Researcher: The target is the sporulation initiation factor Spo0A C-terminal domain-containing protein from Pumilibacter.

Target sequence: MEKQVTRMTVQRLLISLGVTPKSNGYRYLTSAIMIKLEKRPGDVTMLRLCEQLGAENNATAASVERSMRFAIERAYNLNKLSGINDLFNAYVITKSPTLSDFIMYLVEYLDSFYQFDDLRIV

Starting antibody Fv, with VH and VL each numbered sequentially: VH: EVQLQESGPGLVKPSQSLSLTCTVTGYSITDDFDWNWLRQLPGNKLEWMGYINYLGFTDYNPSLKRRISITRDTSKNQFFLQLNSVTTEDTATYYCARNSYDLPGAMEYWGQGTSVTVSS VL: DIQMTQTTSSLSASLGDRVTISCRASQDIEKFLNWYQQKPDGTVKLLIYYASKLQSGVPSRFSGSGSGTDYSLTISNLDQDDIATYFCQQAEDDVLTFGGGTKLEIK

A model of the two together, with the target as the first chain:
Amino acid sequence: MEKQVTRMTVQRLLISLGVTPKSNGYRYLTSAIMIKLEKRPGDVTMLRLCEQLGAENNATAASVERSMRFAIERAYNLNKLSGINDLFNAYVITKSPTLSDFIMYLVEYLDSFYQFDDLRIV
Amino acid sequence: EVQLQESGPGLVKPSQSLSLTCTVTGYSITDDFDWNWLRQLPGNKLEWMGYINYLGFTDYNPSLKRRISITRDTSKNQFFLQLNSVTTEDTATYYCARNSYDLPGAMEYWGQGTSVTVSS
Amino acid sequence: DIQMTQTTSSLSASLGDRVTISCRASQDIEKFLNWYQQKPDGTVKLLIYYASKLQSGVPSRFSGSGSGTDYSLTISNLDQDDIATYFCQQAEDDVLTFGGGTKLEIK
């Protein structure tokens, strides 16, 4: 029985890291991570990702990019992003991650670790 | 280590266009961040004008939206301000700035500023 | 647009003093408030971001506080190098706006 990564899986992970539905970037980050999980590594640039999400949501690519960064920044300033370290059982976050790095960490966890991980690492 | 330097003409005639260059050293403008223009009008009025980000996307202050254009030349590591149809109300010190790694709305590195006078 | 108000435009103090500069937003900005120092030569430095977080390389005698609509910058043990104009700026909205500045002078 294989754990399935769904949109809800991504949403619950984001909420646990302090990216909540009240954040403008919540929906965009959910979709961005889902798109990255479905594509080969390197096939989707940040540029194309923001353009696609802008088109799908009747928003500019600039607005999409900034909304996602703002959501990460808010979560970091609320001291919630240290939860990424728990996902990898390692000290990987020492300061606010870039948008690209944040997406990369979550995609890596969901693609490589989630299948074999317990819901609680403790 | 990251440095920004404004350059351009200090005098512009009304109804013409104001054009400024920001030269960036110590960091590539395509790697990350928002690359902003700001100005300080008489009476200590600081105004955020807009940015071009590392992906080439732009966002502008709505008060300037119909007159402003921000572009870049990535091969020279420069970004540019163009403000059209200027009046004497556009007389200001103009700054370029890079936002903060930890808070995108905070301006971490500033250029020295360049004074622009709009006069006949 | 969110309006930022610094009601005190000029402040005079002595070396070694503790001064507090106030800033008020027209609506709740959820601590997305930054402080800048502009020296007389026009150079600008970020001092404080997110209401209370000290920018790297800024002396610990600078501190920020506040929430909601009311914020303040405190400078302890005032030094001659602190002669400057201090600006608050909100980053809650996409359109970034600044206070009118508070000029600090040493008696």

Modeller: All structures and binding effects here are predictions from modelled interfaces, not measurements.

Researcher: What does VL p.Glu92Tyr do in CDR-L3?

Modeller: Predicted affinity rises, making this candidate the current lead. Both the glutamate and the tyrosine only graze target Phe70, so direct contact explains little. Elsewhere, target Arg66 gains a hydrogen bond from VH Tyr51, a salt bridge with VH Asp59 and packing from VL Asp94, suggesting an indirect benefit.

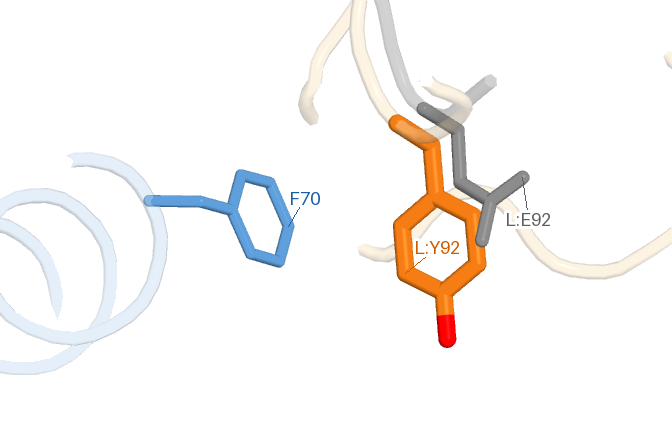
VL p.Glu92Tyr beside target Phe70, with the old side chain gray, the new one orange and target residues blue. Only one of the repeated predictions is pictured each time, with dashes for its possible hydrogen bonds; the discussion ignores those that don't recur across predictions.

Researcher: And VH p.Thr58Tyr, in CDR-H2?

Modeller: It ranks about the same, so the current lead stays. Either side chain just brushes target Ala62, and the larger ring apparently finds nothing more to hold.

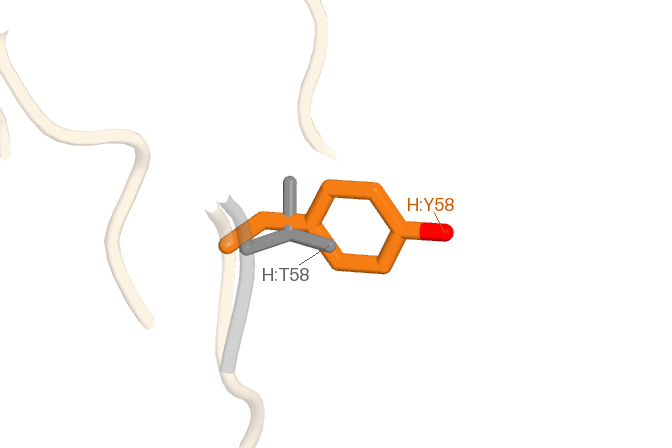
VH p.Thr58Tyr, with no target residue near enough to draw.

Researcher: What about VH p.Asn53Asp, in the same loop?

Modeller: It comes out far behind in the prediction and is dropped. The asparagine lies at the fringe of target Glu65, while the aspartate version has no reliable placement on the target. Charge repulsion is conceivable, but that slight contact cannot establish a cause.

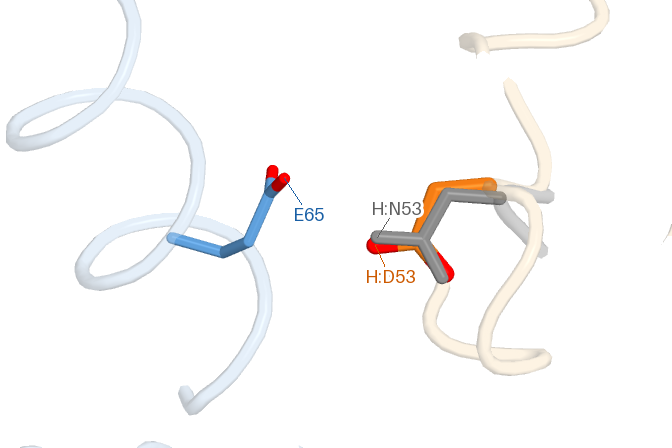
VH p.Asn53Asp near target Glu65.

Researcher: How does VL p.Glu30Tyr fare in CDR-L1?

Modeller: It ranks far worse, so the glutamate stays. Glu30 forms a salt bridge with target Arg74, which a neutral tyrosine cannot do. That loss may matter, though the candidate's binding geometry is too uncertain to inspect.

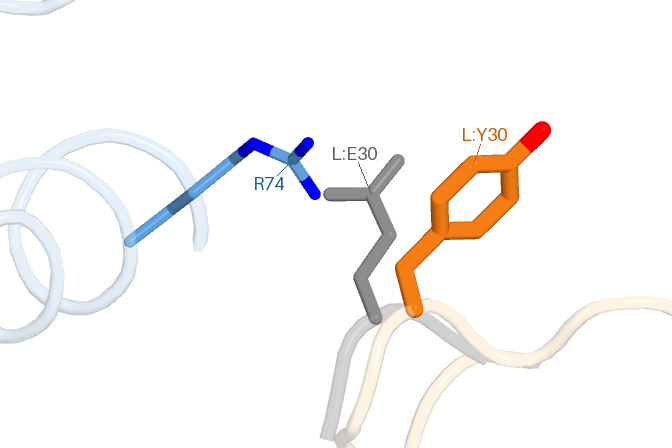
VL p.Glu30Tyr near target Arg74.

Researcher: What happens with VL p.Phe32Trp, nearby?

Modeller: Predicted affinity falls sharply, and the substitution is discarded. The phenylalanine rests against target Phe70, Glu73 and Arg74. With tryptophan, no dependable arrangement emerges, perhaps because the larger double ring does not fit this stretch of helix.

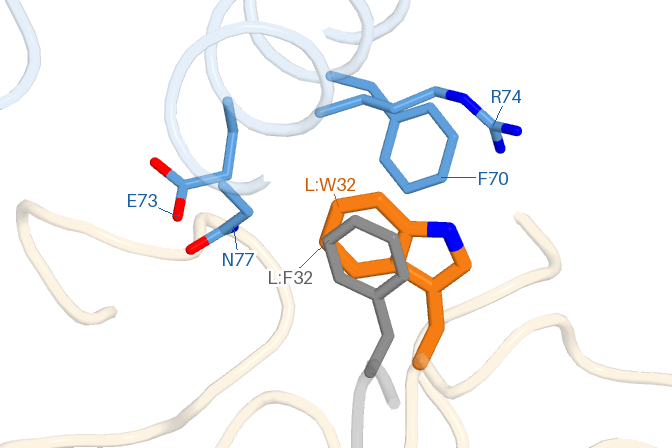
VL p.Phe32Trp among target Phe70, Glu73, Arg74 and Asn77.

Researcher: And VH p.Phe57Tyr, in CDR-H2?

Modeller: It is computed to be strongly unfavorable, leaving the current lead unchanged. Phe57 nestles among target Leu47, Cys50, Glu51, Ala61 and Ala62. This largely nonpolar patch may accommodate a hydroxyl poorly, although the tyrosine candidate cannot be positioned with confidence.

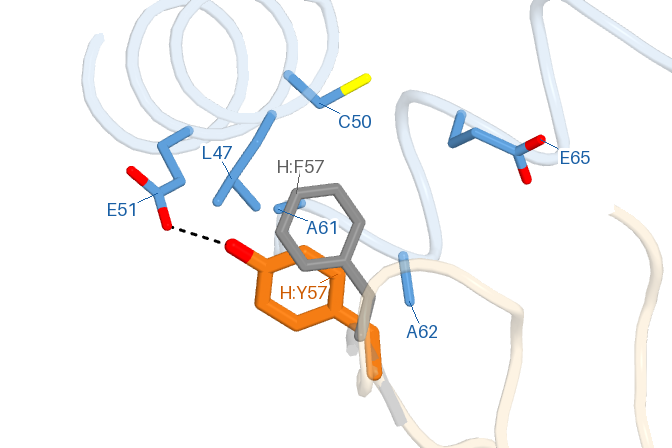
VH p.Phe57Tyr amid target Leu47, Cys50, Glu51, Ala61 and Ala62.

Researcher: What does VL p.Glu30Gly do?

Modeller: This candidate ranks far worse and is set aside. The group that pairs with target Arg74 is gone, and the modelled complex is uncertain. Since both a large replacement and a tiny one fare badly, the missing negative charge is a likelier cause than size.

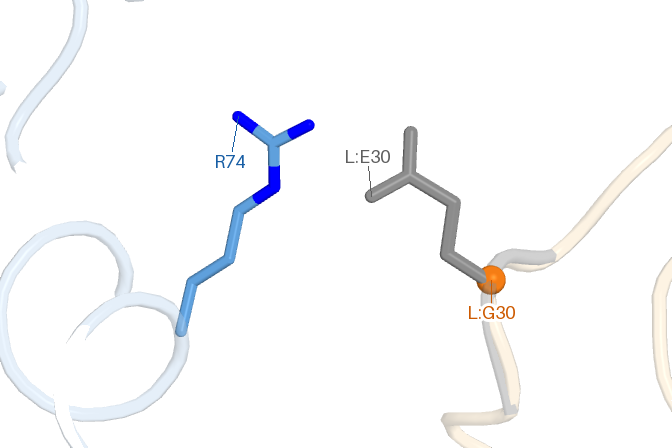
VL p.Glu30Gly overlaid on the earlier design's pose, near target Arg74.

Researcher: How about VH p.Asn53Ser?

Modeller: Predicted affinity falls steeply, so the asparagine remains. Its marginal contact with target Glu65 gives way to an unresolved binding mode. Serine is neutral, so repulsion cannot explain both substitutions here. Asn53 may help shape CDR-H2, but the contacts leave this open.

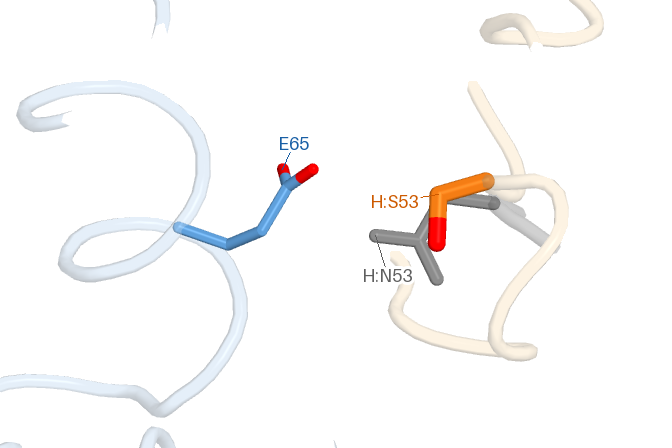
VH p.Asn53Ser near target Glu65.

Researcher: What is the result for VH p.Asp34Tyr, in CDR-H1?

Modeller: It comes out far ahead in the prediction and becomes the current lead. The aspartate forms a salt bridge with target Arg69 but sits close to the like charge of target Glu65. Tyrosine instead hydrogen-bonds to Glu65 and lies against both it and target Arg66, while VH Asp32 takes over the pairing with Arg69. The gain plausibly comes from turning a repulsion into an attraction while keeping the arginine partnered.

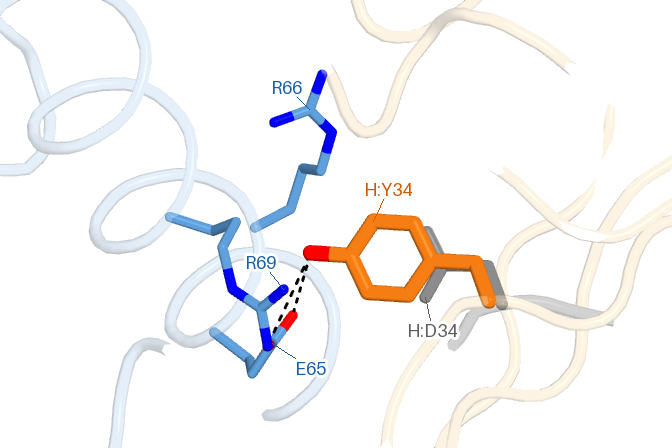
VH p.Asp34Tyr with target Glu65, Arg66 and Arg69.

Researcher: And VH p.Pro104Ser, in CDR-H3?

Modeller: It ranks better and is carried into the current lead. Proline leans on target Arg69 and Glu73 but cannot donate hydrogen bonds. Serine bonds to Glu73 through its backbone, and to both Glu73 and target Asn77 through its side chain. VH Tyr101 also settles against Arg69. These gains seem to outweigh a lost hydrogen bond between VL Lys53 and Asn77.

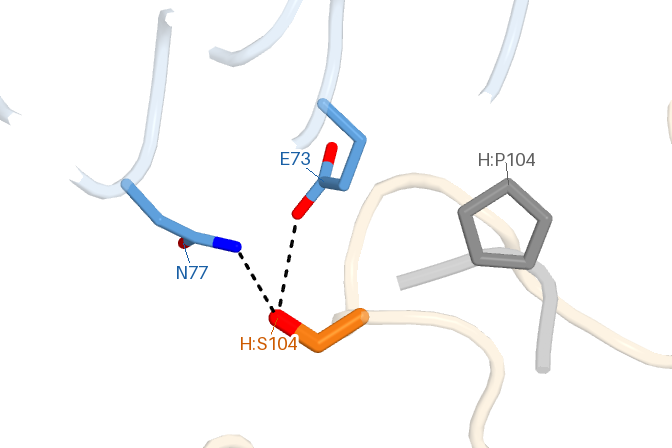
VH p.Pro104Ser near target Glu73 and Asn77, with the old binder overlaid on the new pose.

Researcher: What does VH p.Phe57Tyr do in this background?

Modeller: It is computed to be unfavorable, so phenylalanine is retained. Tyrosine keeps contact with target Cys50, Ala61 and Ala62 and hydrogen-bonds to the backbone of target Leu47, but loses the packing against Leu47 and target Glu51. The new bond apparently does not repay the poorer fit.

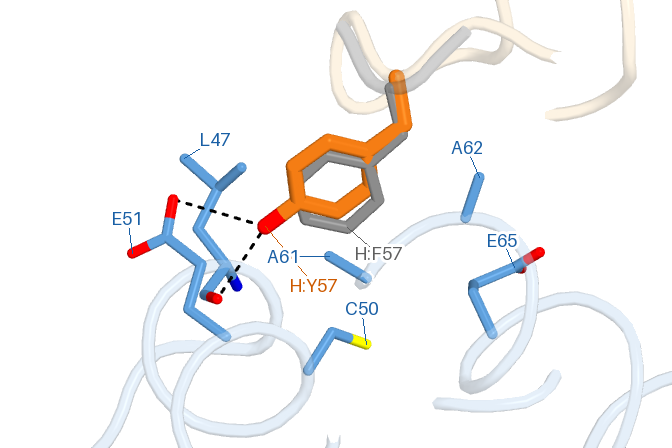
VH p.Phe57Tyr with target Leu47, Cys50, Glu51, Ala61 and Ala62.

Researcher: How does VH p.Tyr51Gly fare in CDR-H2?

Modeller: It comes out far behind in the prediction and is not kept. In the current lead, Tyr51 only skims target Ala62 and Arg66; glycine makes no lasting contact. Although VL Lys53 regains its bond to target Asn77, VH Tyr34 and Tyr54 stop packing against target Glu65, and Tyr54 loses a hydrogen bond to target Arg69. Tyr51 therefore probably braces its neighbors.

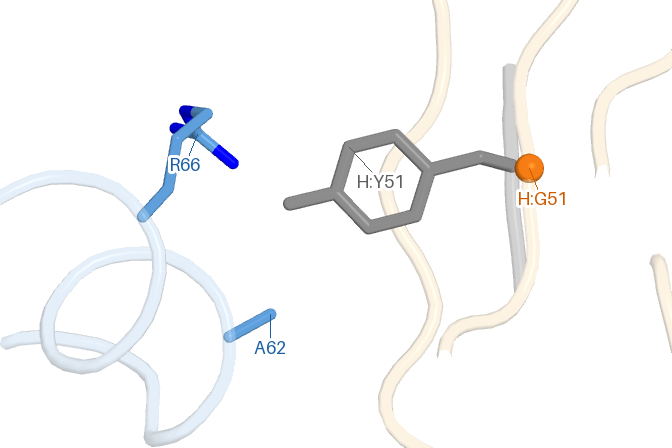
VH p.Tyr51Gly near target Ala62 and Arg66.

Researcher: What about VH p.Tyr34Leu?

Modeller: Predicted affinity falls, and the tyrosine stays. Leucine scarcely reaches target Glu65 and Arg69, giving up the hydrogen bond to Glu65 and the packing against it and target Arg66. Other contacts shift both ways: VH Tyr54 and Ser104 each lose a hydrogen bond, while VL Lys53 regains one. Being uncharged seems insufficient here without tyrosine's reach and hydroxyl.

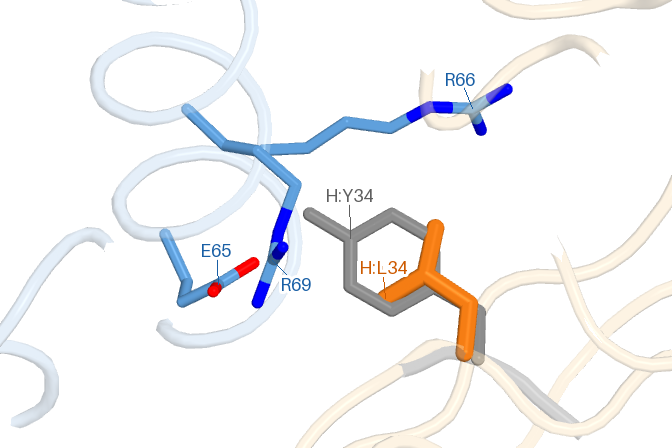
VH p.Tyr34Leu with target Glu65, Arg66 and Arg69.

Researcher: And VH p.Tyr101Phe, in CDR-H3?

Modeller: The two come out about level in the prediction, so the current lead stands. Phenylalanine still lies against target Arg69 but loses the hydrogen bond to it and the contact with target Thr98. Meanwhile, VL Glu30 gains a salt bridge with target Lys22. The hydroxyl may be dispensable, or its loss offset.

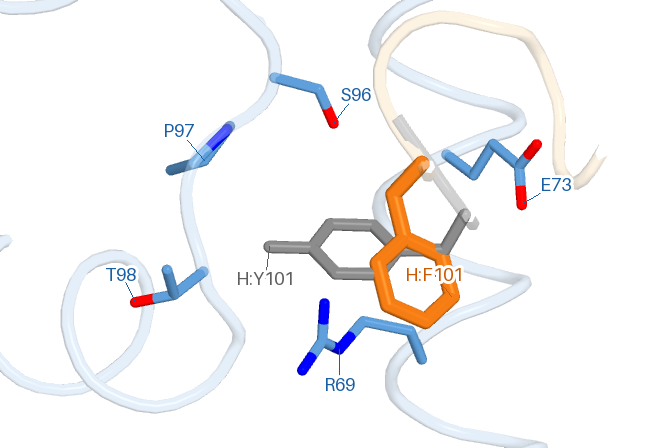
VH p.Tyr101Phe near target Arg69, Glu73, Ser96, Pro97 and Thr98.

Researcher: Which design is best overall?

Modeller: The one combining VL p.Glu92Tyr + VH p.Asp34Tyr + VH p.Pro104Ser. It ranks far better than the start, with a confidently modelled interface where VL Tyr92 now rests against target Phe70.

Its sequence: VH: EVQLQESGPGLVKPSQSLSLTCTVTGYSITDDFYWNWLRQLPGNKLEWMGYINYLGFTDYNPSLKRRISITRDTSKNQFFLQLNSVTTEDTATYYCARNSYDLSGAMEYWGQGTSVTVSS VL: DIQMTQTTSSLSASLGDRVTISCRASQDIEKFLNWYQQKPDGTVKLLIYYASKLQSGVPSRFSGSGSGTDYSLTISNLDQDDIATYFCQQAYDDVLTFGGGTKLEIK

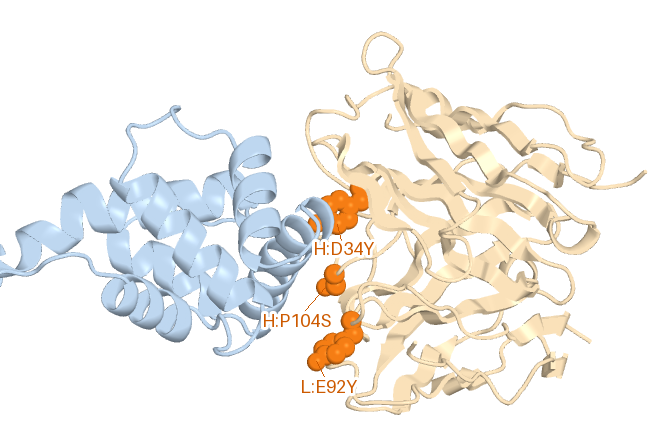
The final complex, with the target pale blue, the binder pale orange and side chains differing from the start as orange spheres.

Researcher: What does this target want from a binder?

Modeller: The predictions favor tyrosines at VH 34 and 54 hydrogen-bonding to target Glu65, apparently supported by VH Tyr51 and Asn53. They favor acidic residues at VH 32 and VL 30, facing target Arg69 and Arg74, and a small hydrogen-bond donor at VH 104 for target Glu73 and Asn77. Nonpolar contact comes from VH Leu55 and Phe57 around target Leu47, and VL Phe32 and Tyr92 at target Phe70. Either tyrosine or phenylalanine serves at VH 101.

They argue against aspartate or leucine at VH 34, a hydroxyl on VH Phe57, a larger ring at VL 32 and removing the charge at VL 30. They also caution against replacing VH Tyr51 or Asn53 simply because these residues make so little contact with the target.